Substitutions in a nanobody against a PrtN family protein

The starting design is a nanobody (VHH) that sits on its target mainly through CDR2 and CDR3. The target is a pyocin activator PrtN family protein from *Pseudomonas oryzihabitans*. No laboratory measurements stand behind this account: every structure and every effect on binding is a computational prediction.

Target sequence: MNTLDQLRRAFDTPTPTITQVREKFFPNLQTDKYLLRLIRAGKVQLKADKLWDSPKSPYVVHLTDLAAFLDARAGQHQAPTAAAPDAAA
Starting nanobody sequence: QVQLVETGGGLVQPGGSLKLSCAASGSISNAFGAGWYRQAPGKQRELVATMYAGGYTFSEDSVKGRFTISRDNAKNTVYLQMNSLKPEDTAVYYCNADILSDGLRRYWGQGTQVTVSS

Predicted structure:
Amino acid sequence: MNTLDQLRRAFDTPTPTITQVREKFFPNLQTDKYLLRLIRAGKVQLKADKLWDSPKSPYVVHLTDLAAFLDARAGQHQAPTAAAPDAAA
Amino acid sequence: QVQLVETGGGLVQPGGSLKLSCAASGSISNAFGAGWYRQAPGKQRELVATMYAGGYTFSEDSVKGRFTISRDNAKNTVYLQMNSLKPEDTAVYYCNADILSDGLRRYWGQGTQVTVSS
Repeated sequence: MNTLDQLRRAFDTPTPTITQVREKFFPNLQTDKYLLRLIRAGKVQLKADKLWDSPKSPYVVHLTDLAAFLDARAGQHQAPTAAAPDAAA
Repeated sequence: QVQLVETGGGLVQPGGSLKLSCAASGSISNAFGAGWYRQAPGKQRELVATMYAGGYTFSEDSVKGRFTISRDNAKNTVYLQMNSLKPEDTAVYYCNADILSDGLRRYWGQGTQVTVSS
């Protein structure tokens, strides 16, 4: 089962709110605003979009973008060799 | 700075079990994700299993039903219970933590050898 299929089981919507995502993956962050600030600053490389053009519109995350984010974090197993062995030929 | 130390590797016969431990020198309660990767001779490092902070887990299809990831936040330790081991599971197993502070930063252990051979 790929990442997107697993996320579809975890969320009842293709566009969970930033709150729903924070509760599952970033529960130590106390507010959605703080998570959104990290996203805007590029410190969490996840895309969040407003549903409509209003200050009151919720931010959502598309499951395809969330899956790509999780896969990118998993693919970073090829980190520089300073701390861990690497199979690089 | 977080240091990760793996233990519990060794030589085991096919069908056997091992439990790997990864002790962290600092708190991993803030970890976005913590888990295990492995690297077999001549192959690229691959994800085995990861657990995200909300308890959601992902694992590679080849180990589903045989390997179980868990963690004990009080001990700052992540575990990998490996059952029904096969020769194809032979690899160096690396602990990994992806820690969120000002941004996401990834930490790696030095690895522990698991050898499955009759």

Residues are numbered sequentially along each chain, so the nanobody numbers follow no antibody scheme. In the starting model, the center of the interface is greasy. Binder F32, in CDR1, lies against target F25, F26, F69 and L70, while Y52, Y56 and F58, in CDR2, cover F25, L70, Q6 and T3. In CDR3, L100 reaches F26, L29 and L38, and L104 reaches F69 and R73. Charge works at the rim: binder D98 pairs with target R73, and D102 with K43. Framework residues Y37, R45 and W108 meet the target near A74 and H77.

1. The first round combined Y56K/F58N/G103H. In CDR2, Y56 packed on target Q6, A10 and F25, and F58 on T3 and Q6; G103, in CDR3, only brushed K43. Engagement of the target by the Y56K/F58N/G103H variant was predicted to wane severely, and the starting design stayed the incumbent. The model gave no reliable placement for the variant, so its new contacts cannot be read. A likely factor is the exchange of two aromatic side chains for a charged and a polar one on a largely nonpolar surface, though the three changes cannot be separated.

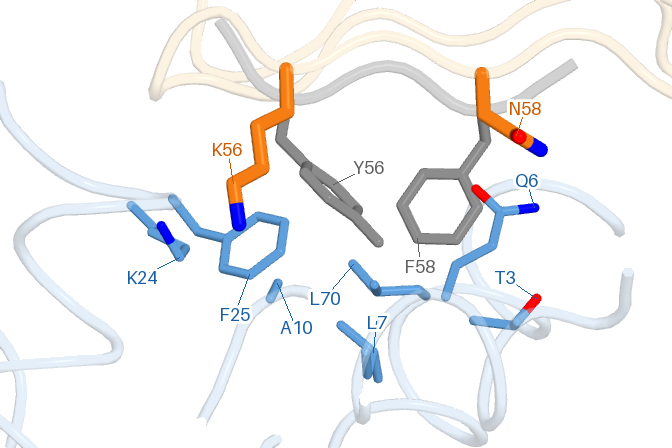
Binder substitutions Y56K and F58N, laid onto the earlier design's pose, with old side chains in gray, new ones in orange and target residues T3, Q6, L7, A10, K24, F25 and L70 in blue. The close-ups each come from a single predicted structure, whose polar contacts are dashed; only those that persist from model to model count as bonds in the text.

2. Next came D102Q, in CDR3. D102 packed on target K43 and formed a salt bridge with it. As a variant of the incumbent, D102Q was predicted to be a weaker binder of the target, and it was not kept. Q102 stayed near Y34, L38 and K43 but made only slight contact. Glutamine is neutral, so the charge pairing with K43 was gone, which probably contributed.

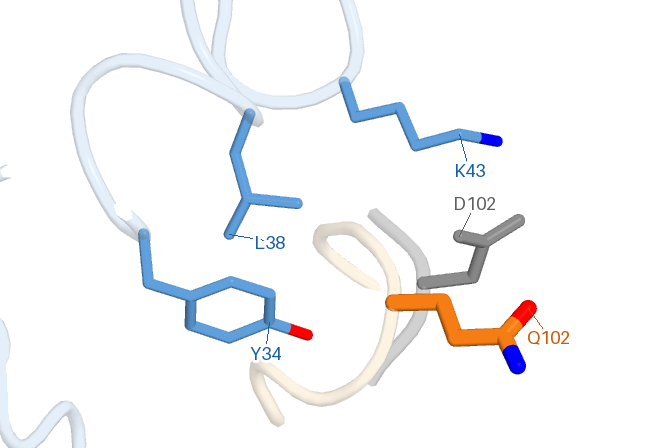
Binder substitution D102Q beside target residues Y34, L38 and K43.

3. This round joined F32V/Y56H/R106P, across CDR1, CDR2 and CDR3. F32 lay against target F25, F26, F69 and L70; Y56 packed on Q6, A10 and F25; and R106 packed on Q76 while its side chain hydrogen-bonded to the backbone of R73. Once F32V/Y56H/R106P was made, the modelled interaction with the target was badly undermined, and the incumbent stood. No trustworthy pose emerged. The loss may reflect a smaller side chain at 32, a more polar one at 56 and a missing hydrogen-bonding side chain at 106, but their shares are unknown.

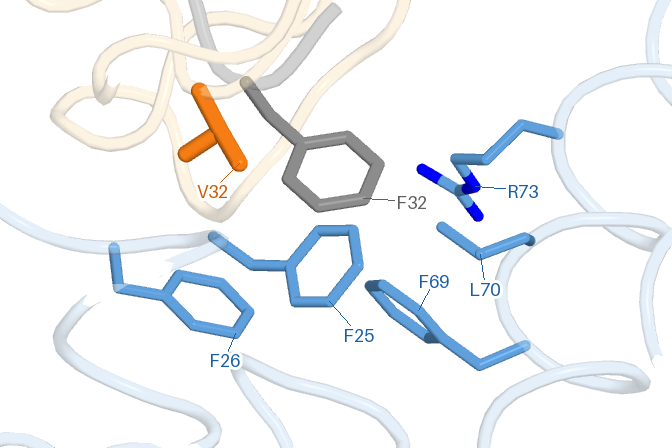
Binder substitution F32V beside target residues F25, F26, F69, L70 and R73.

4. G54R/L100G/D102G followed. G54, in CDR2, shared a backbone-to-backbone hydrogen bond with target K24. In CDR3, L100 packed on F26, L29 and L38, and D102 held its salt bridge with K43. For G54R/L100G/D102G, the binding call was a prediction far below the incumbent, which remained in place. Again the variant had no dependable placement. The set removed a nonpolar side chain and an acidic one, and put a positive charge near K24; any of these could have hurt, and the round does not say which did.

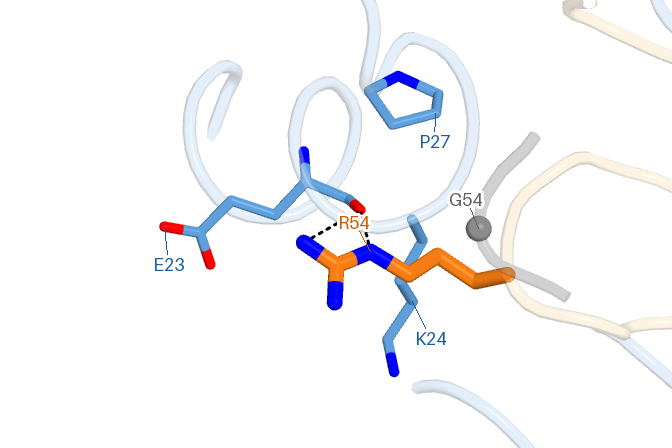
Binder substitution G54R beside target residues E23, K24 and P27.

5. F32R was tested alone. F32 still filled its place in CDR1 against target F25, F26, F69 and L70. Per the model, F32R probably lowers affinity for the target by a large margin, so F32 was retained. The model could not place this variant with confidence either. The plainest inference is that a charged arginine is poorly suited to a patch made of phenylalanine and leucine.

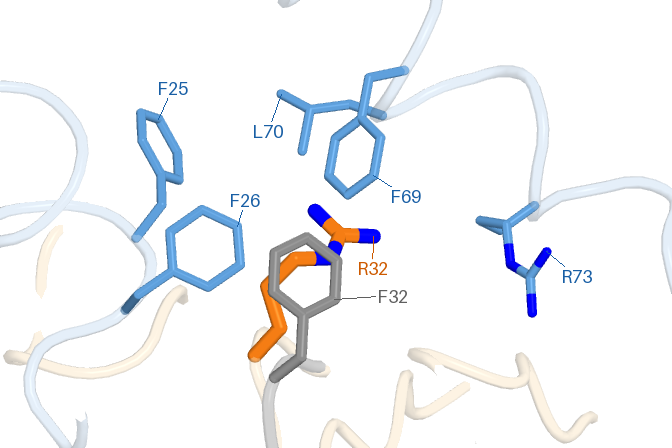
Binder substitution F32R beside target residues F25, F26, F69, L70 and R73.

6. R106Q changed the CDR3 arginine whose side chain hydrogen-bonded to the backbone of target R73 and packed on Q76, with its positive charge close to that of R73. The R106Q mutant should bind the target about as the incumbent does, according to the prediction, and it was not carried forward. Q106 kept the hydrogen bond to the R73 backbone but lost the packing on Q76. Keeping that bond while shedding a like charge may explain the even result.

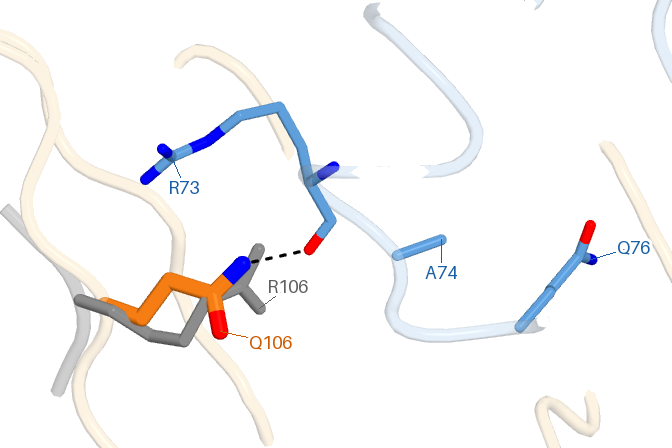
Binder substitution R106Q beside target residues R73, A74 and Q76.

7. R106N was made at the same CDR3 position, again replacing the arginine that bonded to the R73 backbone and packed on Q76. Engagement of the target by the R106N variant was predicted to wane, and the incumbent kept R106. N106 only grazed R73, with no hydrogen bond. Asparagine has a shorter side chain than glutamine, so reach is a reasonable explanation for the difference between the two.

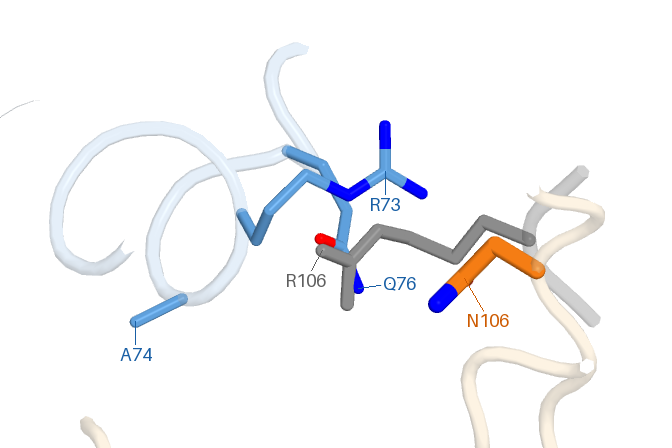
Binder substitution R106N beside target residues R73, A74 and Q76.

8. N30T/Y56F/T57S touched CDR1 and CDR2. N30 made slight contact with target N28, Y56 packed on Q6, A10 and F25, and T57 lay just within reach of Q6. As a variant of the incumbent, N30T/Y56F/T57S was predicted to be about equally effective, and none of the three was adopted. T30 now packed on N28, F56 on L7, A10 and F25, and F32 gained contact with R73, while S57 behaved much as T57 had. The tyrosine hydroxyl at 56 seems dispensable, though offsetting effects within the set cannot be excluded.

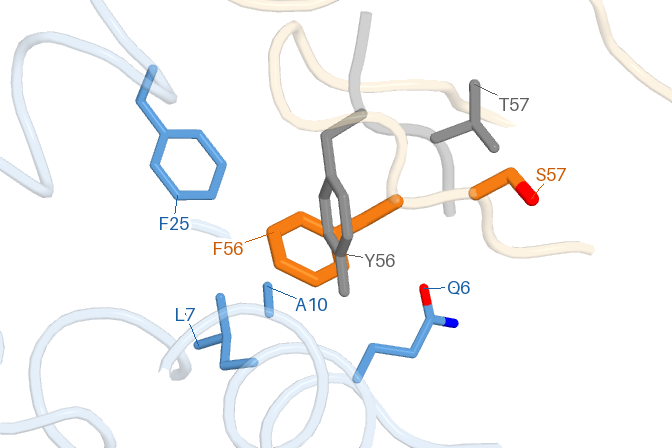
Binder substitutions Y56F and T57S beside target residues Q6, L7, A10 and F25.

9. Y56I came alone, at the CDR2 position where the tyrosine packed on target Q6, A10 and F25. Once Y56I was made, the interaction with the target was predicted to be strengthened, and the variant became the new incumbent. I56 packed on Q6, L7, F25 and L70, and the pose shifted. Y52 moved from F25 to R73 and A74, its side chain hydrogen-bonding to the A74 backbone, while A53 lost P27 and F58 lost Q6. A compact nonpolar side chain appears to suit this patch, although the shift means the gain may not belong to residue 56 alone.

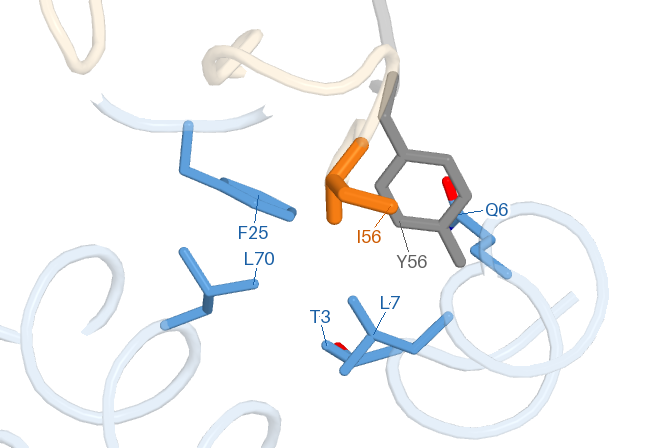
Binder substitution Y56I, with the old binder laid onto the new pose, beside target residues T3, Q6, L7, F25 and L70.

10. With I56 in place, D102S returned to the CDR3 aspartate paired with target K43. For D102S, the binding call was a prediction roughly level with the incumbent, which went forward with D102. S102 made only light contact with Y34, L38 and K43, and the salt bridge disappeared; the backbone of L100 gained a hydrogen bond to N28. That new bond may have offset the lost charge pair. D102Q, tried before Y56I, lost the same salt bridge and fared worse, so the bridge alone does not settle the outcome here.

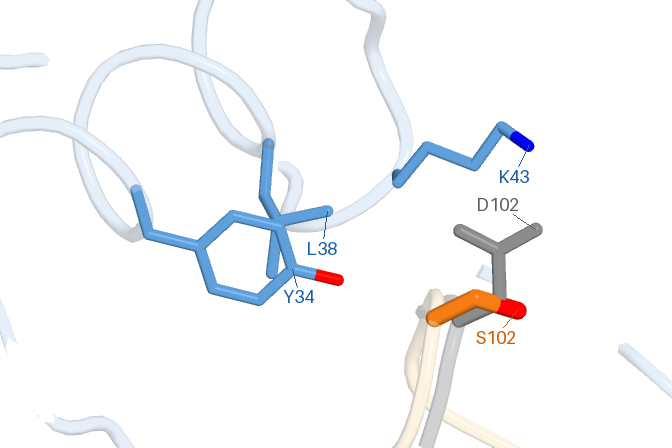
Binder substitution D102S beside target residues Y34, L38 and K43.

11. F58I changed a CDR2 phenylalanine that, in the shifted pose, packed on target T3, L70, D71 and A74. Per the model, F58I probably boosts affinity for the target, and by a large margin; it joined Y56I in the new incumbent. I58 kept T3, L70 and A74, while binder L47 and T50 both came to pack on A74. The smaller nonpolar side chain may have allowed this closer packing around A74.

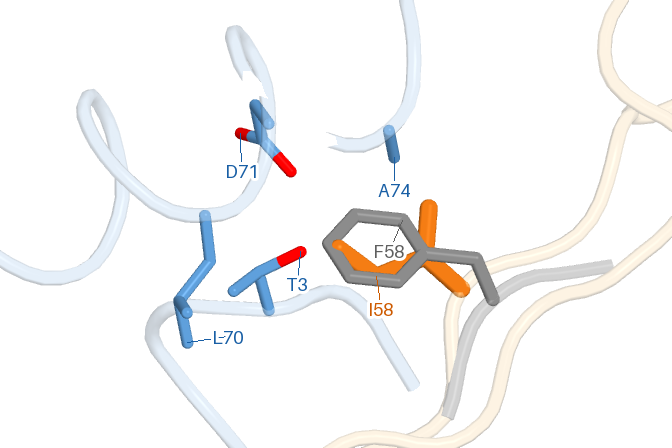
Binder substitution F58I beside target residues T3, L70, D71 and A74.

12. G55P altered a CDR2 glycine that had only marginal contact with target Q6. The G55P mutant should bind the target about as the incumbent does, by prediction, and G55 was kept. P55 had the same marginal contact, but neighboring G54 lost its backbone hydrogen bond with K24. That bond therefore seems to contribute little by itself.

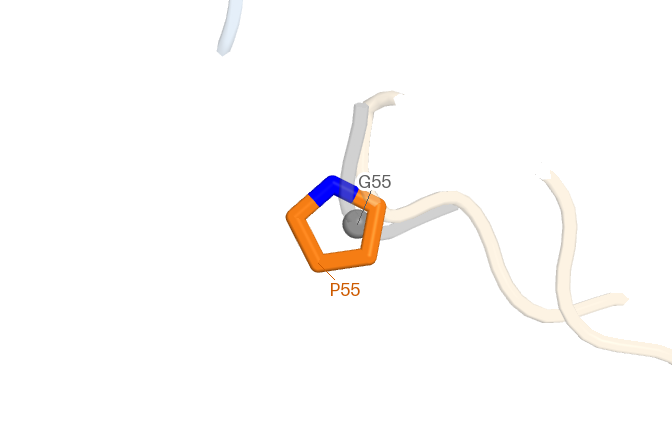
Binder substitution G55P, with no target residue close enough to be drawn.

13. Y52S replaced a CDR2 tyrosine that packed on target L70, R73 and A74, with its side chain hydrogen-bonding to the backbone of L70 and A74. Engagement of the target by the Y52S variant was predicted to wane, leaving the incumbent unchanged. The pose shifted: S52 packed on F25 and bonded through its side chain to the K24 backbone, A53 packed on P27, and the L104 backbone bonded to R73. These additions evidently did not compensate, probably because serine is too small to replace the tyrosine's broad packing.

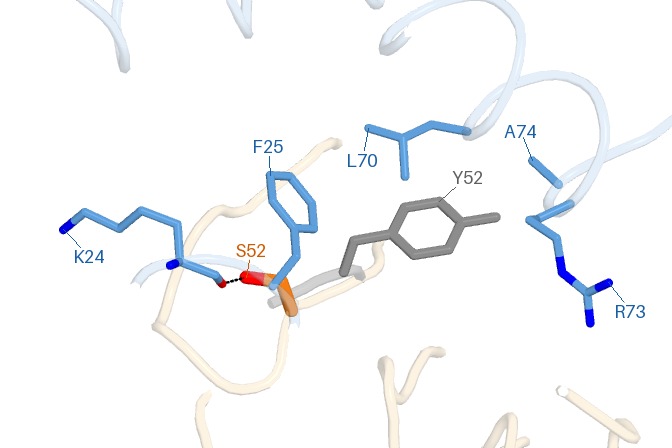
Binder substitution Y52S beside target residues K24, F25, L70, R73 and A74.

14. Y52A removed the same tyrosine, with its packing on target L70, R73 and A74 and its side-chain hydrogen bonds. As a variant of the incumbent, Y52A was predicted to be a weaker binder of the target, and Y52 remained. A52 had only faint contact with F25 and L70. Elsewhere, the L104 backbone bonded to R73, the R106 side chain to the Q76 backbone, and W108 packed on A79. As with serine, lost side-chain bulk is the likeliest cause.

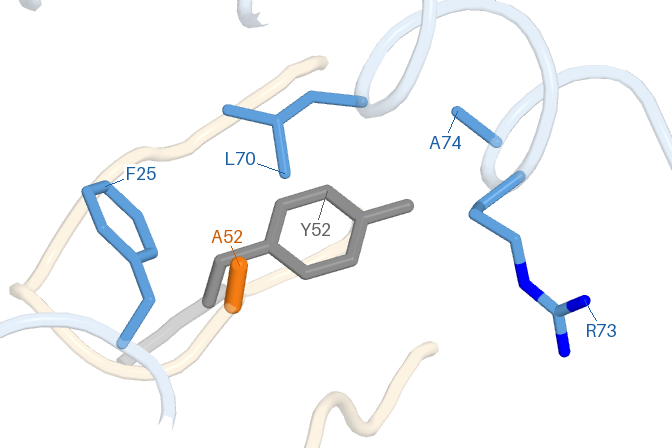
Binder substitution Y52A beside target residues F25, L70, R73 and A74.

15. F32L went back to the CDR1 phenylalanine packed against target F25, F26, F69 and L70. Once F32L was made, the predicted interaction with the target was preserved at about the incumbent's level, and F32 stayed. L32 still packed on F25, F26 and F69, and L100 gained V44, while T50 lost A74 and G54 lost its bond with K24. Leucine is nonpolar and fairly large, which probably lets it serve here.

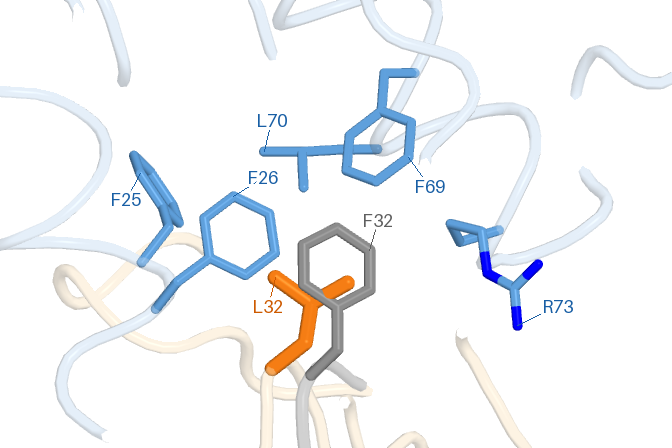
Binder substitution F32L beside target residues F25, F26, F69, L70 and R73.

16. Y107F removed a hydroxyl from a CDR3 tyrosine that had no steady contact with the target. For Y107F, the binding call was a prediction about even with the incumbent, which was left as it was. F107 had no steady contact either, though the R106 side chain gained a hydrogen bond to the Q76 backbone. A small effect is unsurprising at a position that does not engage the target.

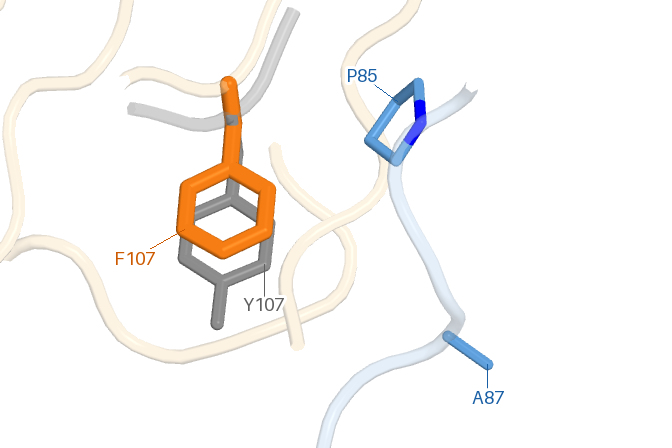
Binder substitution Y107F beside target residues P85 and A87.

17. Y52F/A53N/T57I changed three CDR2 positions. Y52 packed on target L70, R73 and A74 and hydrogen-bonded to the backbone of L70 and A74; A53 packed on F25; and the T57 backbone bonded to Q6. Per the model, Y52F/A53N/T57I probably boosts affinity for the target, and all three entered the new incumbent. F52 kept the packing without the hydrogen bonds, the N53 side chain added one to the F25 backbone, and I57 kept its backbone bond to Q6. The retained aromatic ring and the new N53 bond are plausible contributors, but the gain cannot be divided among the three.

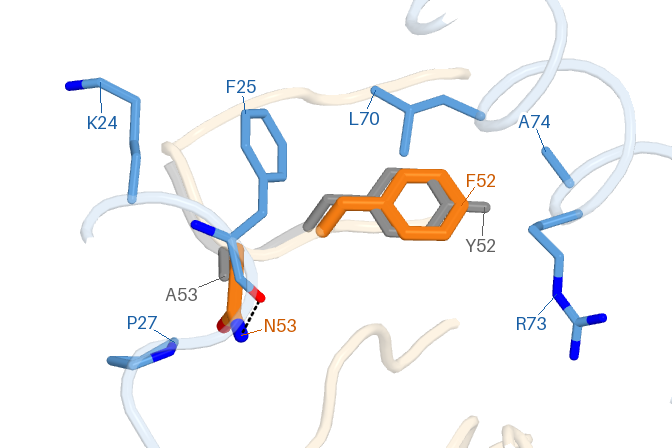
Binder substitutions Y52F and A53N beside target residues K24, F25, P27, L70, R73 and A74.

The overall best design is this last incumbent, which carries Y52F, A53N, Y56I, T57I and F58I, all in CDR2. It is predicted to bind far better than the starting design, and its interface is modelled with confidence, though whether it binds in reality is unknown.

Best design sequence: QVQLVETGGGLVQPGGSLKLSCAASGSISNAFGAGWYRQAPGKQRELVATMFNGGIIISEDSVKGRFTISRDNAKNTVYLQMNSLKPEDTAVYYCNADILSDGLRRYWGQGTQVTVSS

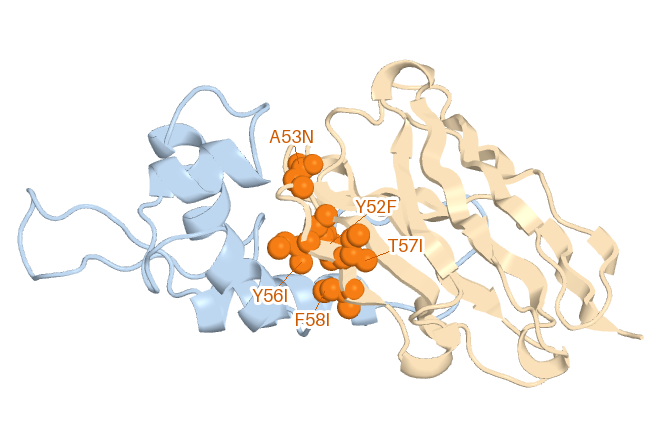
The whole final complex, with the target in pale blue, the binder in pale orange and the side chains that differ from the start as orange spheres.

What this target wants, as far as the predictions go, is a nonpolar CDR2 and CDR1 set against F25, F69, L70 and A74. They favor isoleucine at binder positions 56 and 58, each supported by a single-substitution round. Lysine or histidine at 56 and asparagine at 58 appeared only in combinations that fared far worse, so the case against them is suggestive. Position 52 favors a large aromatic side chain: serine and alanine both weakened predicted binding, while phenylalanine came with a gain shared with A53N and T57I. Position 32 favors phenylalanine or leucine and strongly disfavors arginine; valine is doubtful, having been tried only in company.

In CDR3, position 106 favors a side chain long enough to hydrogen-bond to the R73 backbone, as arginine and glutamine do and asparagine did not. An acidic residue at 102 can pair with K43, but its value is uncertain, since glutamine cost binding in the starting background and serine did not in a later one. L100, L104 and D98 kept their main contacts in the best design, yet none was tested alone, so keeping them is prudent rather than proven. The clearest thing to avoid is charge in the greasy center, followed by trimming away the bulk that covers it.